# Designing a minibinder for a plant kinase domain

The target is a serine-threonine/tyrosine-protein kinase catalytic domain-containing protein from fabids.

Target sequence: MLKINAKSDVYSYGVVLLEIITRKRPVDPSFTDGQHVIQWVRGHLKSKKDPVEILDPKLQGYPDTQIQEMLQALGISLLCTSNWADDRPTMKDMMALLREI

Starting binder, 94 residues: QESIEELYIKFLLKLRRVVRSVSTFDPNDPNSVESLIEPFEDLVSAAGEFVVAVDDDDDDDDDDDDDDDDDDFVIVMYRLINFLEKYLNLLFKN

Structure prediction before any mutation:
Amino acid sequence: MLKINAKSDVYSYGVVLLEIITRKRPVDPSFTDGQHVIQWVRGHLKSKKDPVEILDPKLQGYPDTQIQEMLQALGISLLCTSNWADDRPTMKDMMALLREI
Amino acid sequence: QESIEELYIKFLLKLRRVVRSVSTFDPNDPNSVESLIEPFEDLVSAAGEFVVAVDDDDDDDDDDDDDDDDDDFVIVMYRLINFLEKYLNLLFKN
């Protein structure tokens, strides 16, 4: 157990979730100035654009319930990728968060 | 004889491989669909190996005083796999 660090693993899961729901690579060629997908997402939200625009374009037009699940996954990914490890979910927190999506 | 940590790293590598395949997935291209089968089977197999290793580590005396760490990792692995499967099913419908 000392060999597995839950907080760094949670961070990795956060990046995985972002890749899935945005269909962007962590450093995607479509991003300006080589920014990371985390920075791209947070910048989009700071500019007060609709968060649905962050999601995979192929999901646009889907029923609201499915979009809400993907937006919940986006929220989880932002928690997981907090700069401070103490702000990230524990694995028990992840169990509960992922159950709802 | 892989350690629990090595099996976990193996799971993460297989997960990254599937995520890459999903990012380029086109449900209208049969080659795209077929290219997901082996990566996804490998991912599920890696998770199963981790589960077996965690169970073997717990068999010495039922005292699971911090088993929420090992069991939590297992549950999170399968919930991530379930989320990925749900996501792929959405793509197939469009």

The site is largely helical. Target Y13, V16, L17, I20, M70, M91, M95 and L98 form a mostly hydrophobic surface, bordered by charged residues such as D9, E19, R23, D56, E69 and K92. The binder meets it mainly with helices 1 and 3.

All structures, and all verdicts on whether binding rises, falls or holds, come from computation rather than measurement. Each mutant is made from the running best and compared with it. Residues belong to the binder unless marked as the target's.

## Mutant 1

What effect does E5→A/Y8→F/D68→E have on binding?

Prediction: Very unfavourable; binding suffers greatly.

In helix 1, E5 has no stable contact, while Y8 lies against target D9 and hydrogen-bonds to target Y13. Phenylalanine lacks its hydroxyl. D68, in helix 3, only grazes target K92. The mutant cannot be placed reliably, so the cause is unclear. The starting design stays.

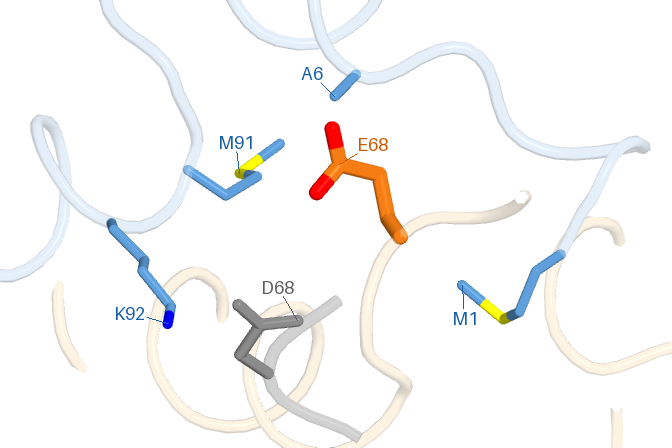
D68→E overlaid on the earlier pose near target M1, A6, M91 and K92, with the old side chain gray, the new orange and target residues blue. These views use one predicted model apiece and draw its polar contacts as dashes; the discussion ignores those that don't recur across predictions.

## Mutant 2

Is I75→F/L90→N likely to reinforce the interaction?

Prediction: No, it is likely undermined.

In helix 3, I75 touches target M95, and L90 rests against target Y62 and Q66. The model finds no dependable arrangement. A bulky ring at 75 or a polar amide at 90 may disturb this packing.

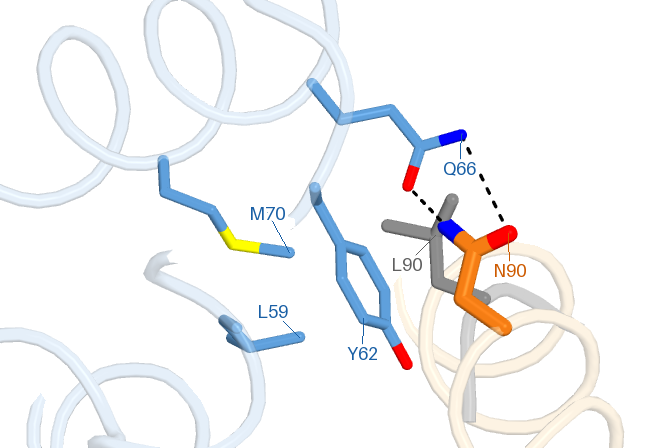
L90→N among target L59, Y62, Q66 and M70.

## Mutant 3

Does Y8→L/N94→Q gain or lose affinity?

Prediction: It loses a great deal.

Leucine removes the ring and hydroxyl that Y8 presents to target D9 and Y13. Glutamine lengthens the terminal residue, which hydrogen-bonds to target Y62. With the binding geometry uncertain, neither change can be singled out.

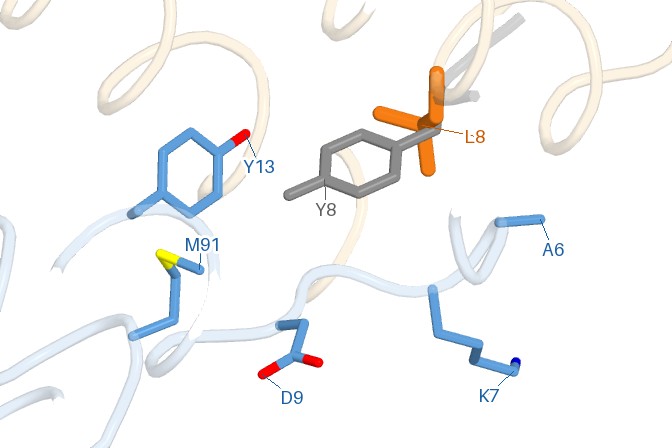
Y8→L near target A6, K7, D9, Y13 and M91.

## Mutant 4

Is V22→A/L90→M worth pursuing for binding?

Prediction: No, it binds worse.

V22, late in helix 1, has a backbone hydrogen bond to target R23, which alanine could in principle keep. Methionine offers target Y62 and Q66 a more flexible chain. No reliable complex emerges, and the old contacts do not explain why.

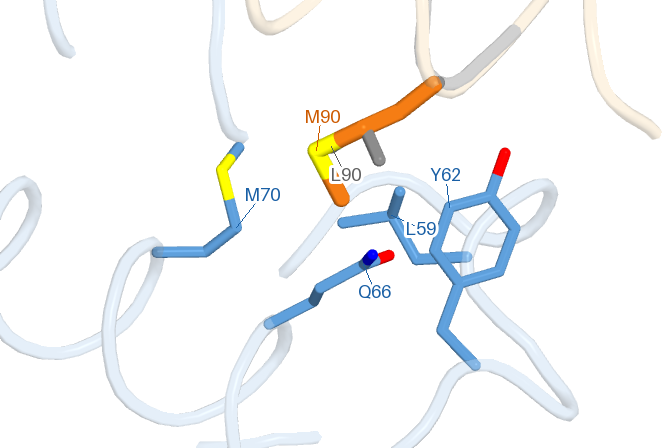
L90→M among target L59, Y62, Q66 and M70.

## Mutant 5

How does Y8→F/R16→K/L90→I change affinity?

Prediction: It probably lowers it sharply.

R16, in helix 1, forms a salt bridge with target E19. Lysine keeps the charge but alters reach and geometry. Position 8 also loses its hydroxyl, and 90 branches closer to the backbone. Each change looks mild, yet together they leave the binder's placement unresolved.

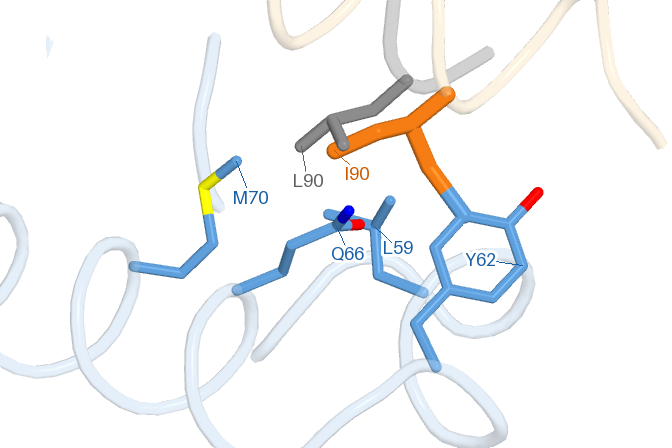
L90→I among target L59, Y62, Q66 and M70.

## Mutant 6

What effect does S23→V/I75→V/N94→Q have on binding?

Prediction: Favourable; binding improves.

At the end of helix 1, S23 offers target R23 only a backbone hydrogen bond, whereas valine nestles against target E19 and R23. Charged side chains have hydrocarbon stems that can suit such a neighbour. V75 still touches target M95. Q94 keeps the hydrogen bond to target Y62 and also reaches the backbone of target K58.

The added contacts plausibly help, though credit cannot be divided. All three changes enter the running best.

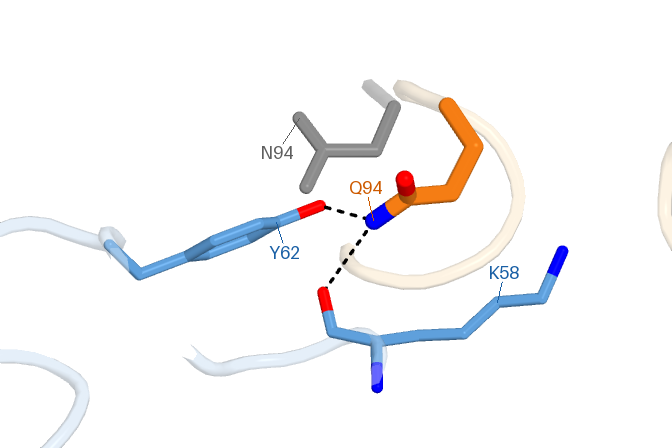
N94→Q beside target K58 and Y62.

## Mutant 7

Is V23→E/D70→W/L84→W likely to reinforce the interaction?

Prediction: No, it is likely badly undermined.

Glutamate puts negative charge beside target E19. In helix 3, tryptophans replace D70, which skims target M1, and L84, which fits against target I20. Repulsion or crowding could be responsible, but there is no trustworthy model to check.

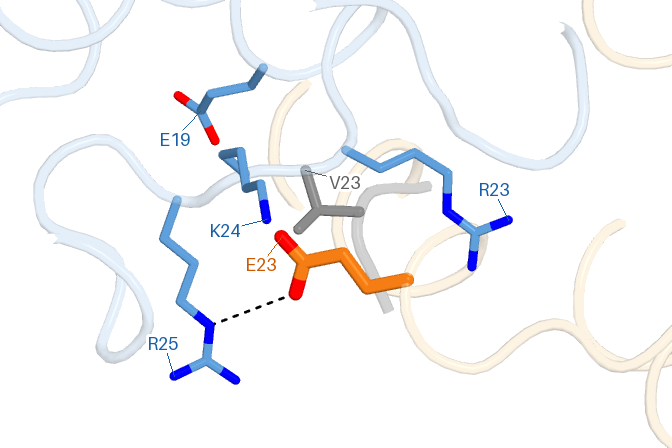
V23→E near target E19, R23, K24 and R25.

## Mutant 8

Does D70→L/L90→I gain or lose affinity?

Prediction: It loses affinity.

Position 70 trades a faint contact with target M1 for one with target I4, so leucine finds little to cover. I90 keeps its predecessor's contacts. Elsewhere, Y87 leaves target R23 and Y8 gains a hydrogen bond to target D9. These shifts do not clearly explain the loss.

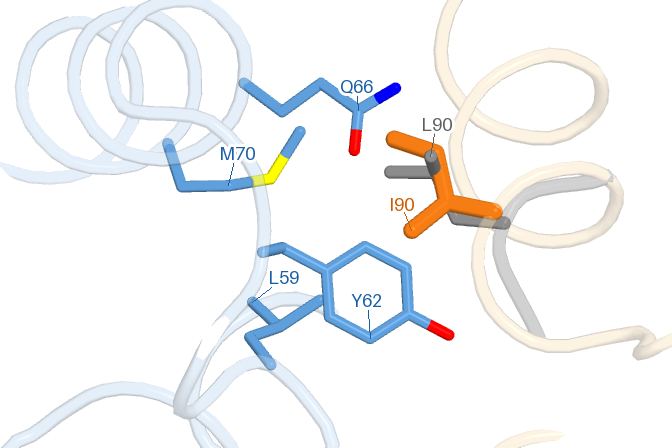
L90→I beside target L59, Y62, Q66 and M70.

## Mutant 9

Is Y8→F/F50→P worth pursuing for binding?

Prediction: No, it binds much worse.

Y8 gives up the hydroxyl available to target Y13. F50 has no steady target contact here, but sits in helix 2, where proline breaks backbone hydrogen bonding. The complex is poorly defined, possibly because the binder's own fold suffers.

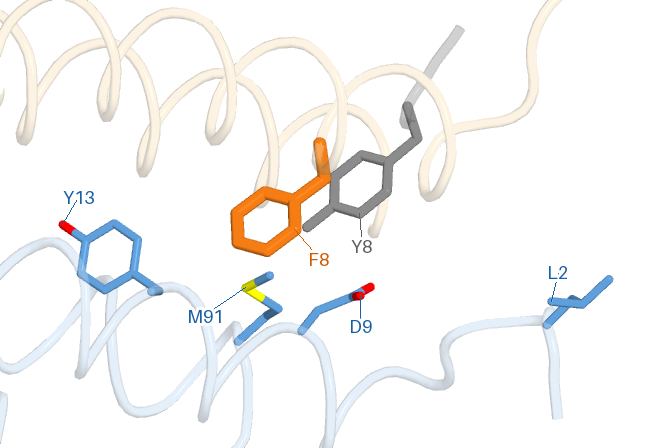
Y8→F near target L2, D9, Y13 and M91.

## Mutant 10

How does P27→A/D72→Y change affinity?

Prediction: It probably lowers it greatly.

P27 stiffens a loop and brushes target K58. D72, in helix 3, lies against target M91 and M95 and forms a salt bridge with target K92. The mutant removes both the loop constraint and the charge. Its placement is too uncertain to show which matters.

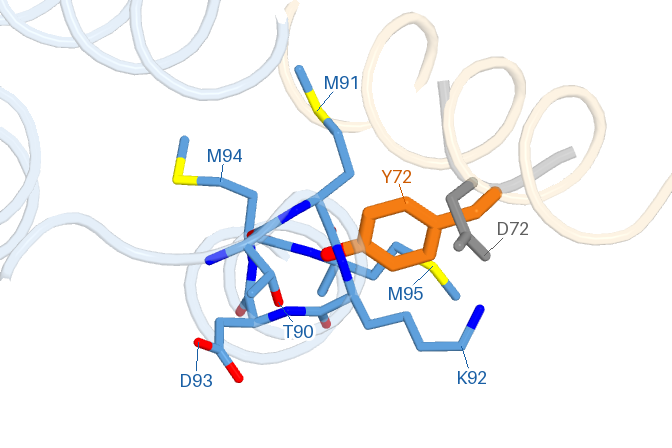
D72→Y overlaid on the earlier pose beside target T90, M91, K92, D93, M94 and M95.

## Mutant 11

What effect does F25→Y/K86→P have on binding?

Prediction: Very unfavourable; binding suffers heavily.

Loop residue F25 bonds to target R23 through the backbone, which tyrosine need not prevent. K86 forms a salt bridge with target E69 and a hydrogen bond to the backbone of target I101. Proline supplies neither and may kink helix 3, making it the likelier culprit, though no credible arrangement confirms this.

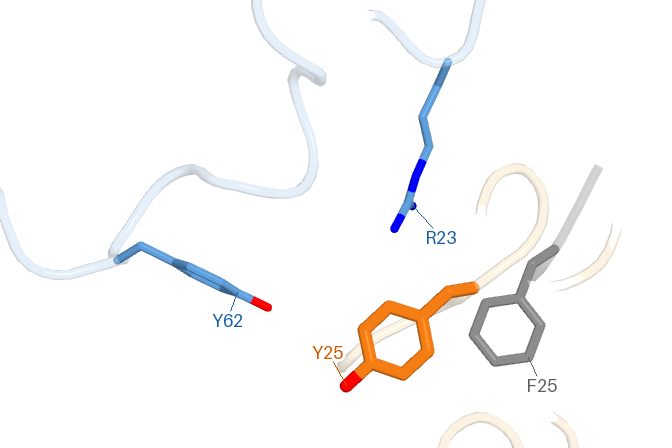
F25→Y near target R23 and Y62.

## Mutant 12

Is I4→Y/D72→F likely to reinforce the interaction?

Prediction: No, it is likely undermined.

In helix 1, I4 hardly reaches target M1, while Y4 contacts target I4. F72 still meets target M91, K92 and M95, but without the salt bridge, and Y87 loses its packing against target D56. The new rings apparently do not repay what is disturbed.

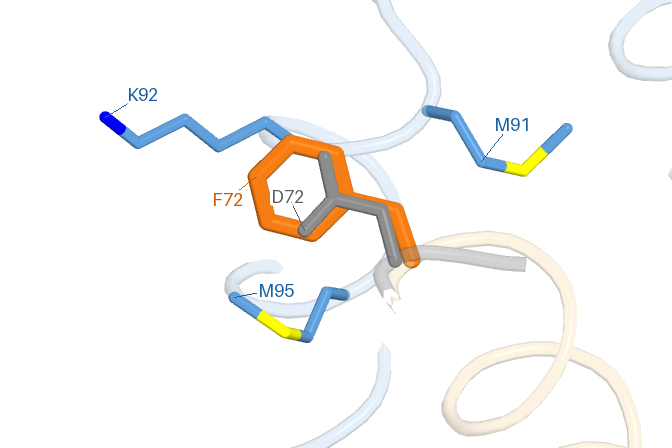
D72→F against target M91, K92 and M95.

## Mutant 13

Does Y8→F/F73→H/L84→V gain or lose affinity?

Prediction: Neither; affinity is roughly conserved.

F8 loses the hydrogen bond but lies against target D9 and Y13, so the hydroxyl seems dispensable here. In helix 3, H73 keeps target M91 but releases target A6, and the shorter V84 scarcely reaches target I20. New contacts, including F11 with target Y13, may compensate. The running best is unchanged.

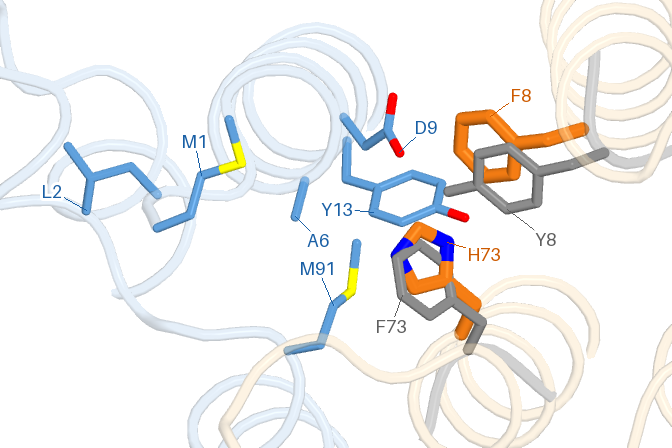
F73→H and Y8→F near target M1, L2, A6, D9, Y13 and M91.

## Mutant 14

Is V23→T/Y87→R worth pursuing for binding?

Prediction: No, it binds far worse.

Threonine makes position 23 more polar. Y87, in helix 3, covers target I20, L59 and M70 and hydrogen-bonds to target D56 and the backbone of target I20. Arginine might pair with target D56, but burying its charge among hydrophobic residues could be costly. The model offers no firm placement to test this.

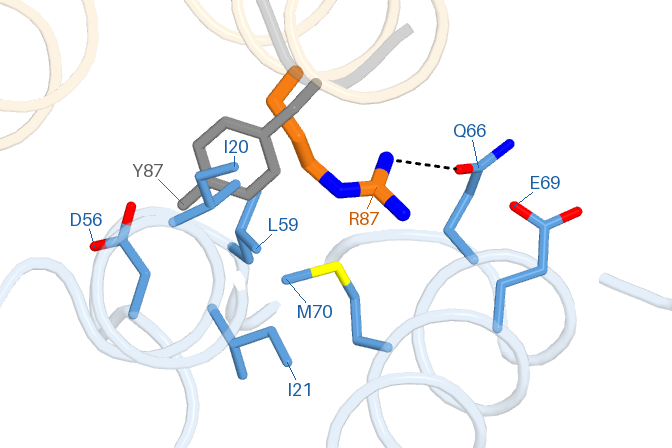
Y87→R among target I20, I21, D56, L59, Q66, E69 and M70.

## Mutant 15

How does L12→N/V19→A change affinity?

Prediction: It probably raises it.

Both sit in helix 1. L12 simply leans on target Y13, whereas asparagine also hydrogen-bonds to it, and Y8 switches its hydrogen bond to target D9. A19 keeps contact with target E19 but gives up target V16 and I20. A polar partner for target Y13, or less bulk at 19, may seat the helix better. Both changes are carried forward.

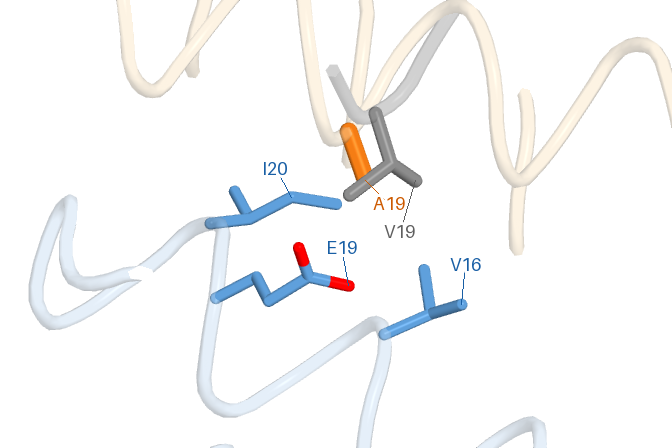
V19→A beside target V16, E19 and I20.

## Mutant 16

What effect does I4→P/L90→I have on binding?

Prediction: Neutral; binding is essentially unaltered.

Position 4 stays peripheral, grazing target L2 instead of target M1. Proline is often tolerated this early in a helix. I90 still meets target L59, Y62 and Q66, though the backbone hydrogen bond to target Y62 disappears. Neither change is kept.

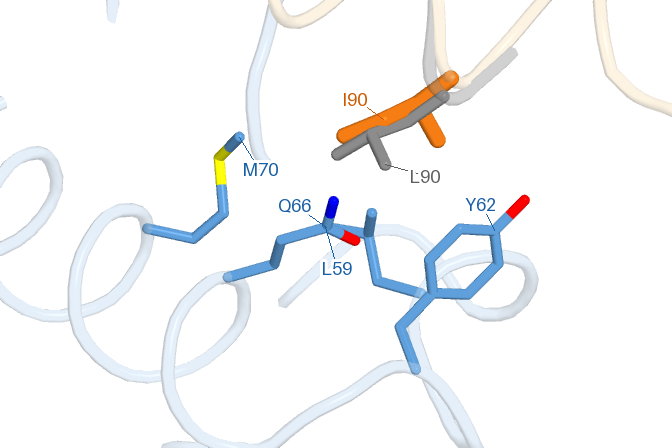
L90→I against target L59, Y62, Q66 and M70.

## Mutant 17

Is D72→I/Y87→I likely to reinforce the interaction?

Prediction: Yes, it is likely reinforced.

I72 gives up the salt bridge and lies against target M91, K92 and M95. I87 loses tyrosine's hydrogen bonds but still covers target I20, L59 and M70. In the loop, F25 and P27 gain packing with target R23 and K58, respectively.

Compact hydrocarbon chains may suit these methionine-containing patches. If so, shape could matter more than the salt bridge in the earlier losses with rings at 72. Both changes join the running best.

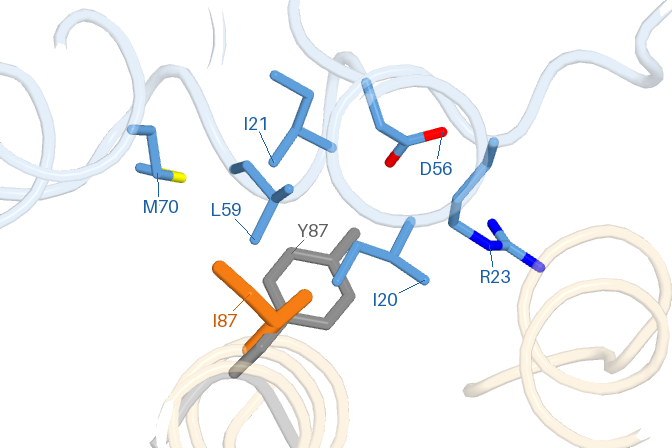
Y87→I among target I20, I21, R23, D56, L59 and M70.

## Mutant 18

Does Y8→F/D66→E/F73→M gain or lose affinity?

Prediction: Neither; affinity is about the same.

F8 stays against target I4 and D9 without tyrosine's hydrogen bonds. Position 66, in helix 3, loses a faint contact with target M1. M73 keeps target M91 and exchanges target L2 for target I4 and Y13, perhaps offsetting the losses. These changes are not kept.

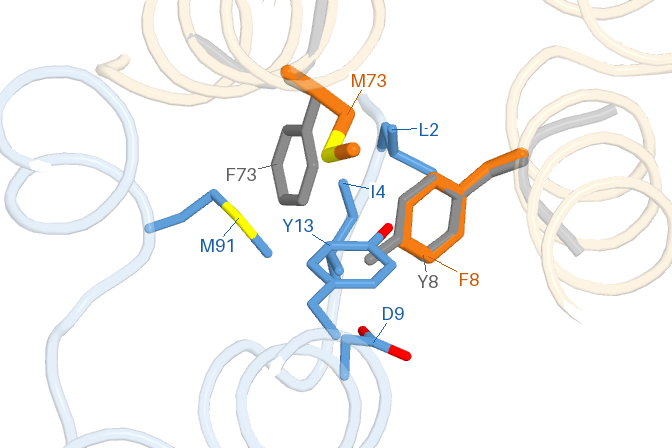
Y8→F and F73→M near target L2, I4, D9, Y13 and M91.

## The best design

Mutant 17 is best overall, carrying L12→N/V19→A/S23→V/D72→I/I75→V/Y87→I/N94→Q. Its interface is modelled with confidence, and it is predicted to bind far better than the starting design.

Final sequence: QESIEELYIKFNLKLRRVARSVVTFDPNDPNSVESLIEPFEDLVSAAGEFVVAVDDDDDDDDDDDDDDDDDIFVVVMYRLINFLEKILNLLFKQ

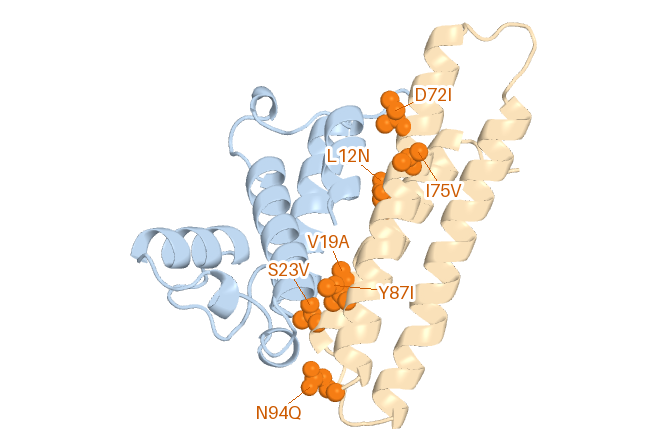
The final complex, with the target pale blue, the binder pale orange and side chains that differ from the start as orange spheres.

## What this target wants

The predictions favour a hydrophobic face on helix 3. I72, V75 and V76 cover the patch around target M95, and L80 meets target Y13 and L98. F83, L84 and I87 surround target I20, while L90 reaches target L59 and Y62. At the edge, K86 supplies positive charge for target E69, and Q94 reaches the backbone of target K58.

On helix 1, they favour hydrogen-bonding partners for target D9 and Y13 at positions 8 and 12, hydrophobic L15, a small residue at 19 and valine at 23. Phenylalanine at 8 and histidine or methionine at 73 are tolerated in some combinations.

Predicted losses counsel against proline within helices 2 and 3, large rings at 72, 75 or 84, glutamate or threonine at 23, and arginine at 87. No replacement of L90 appears in an improved mutant. Because every mutant combines changes, these preferences are inferences about individual positions.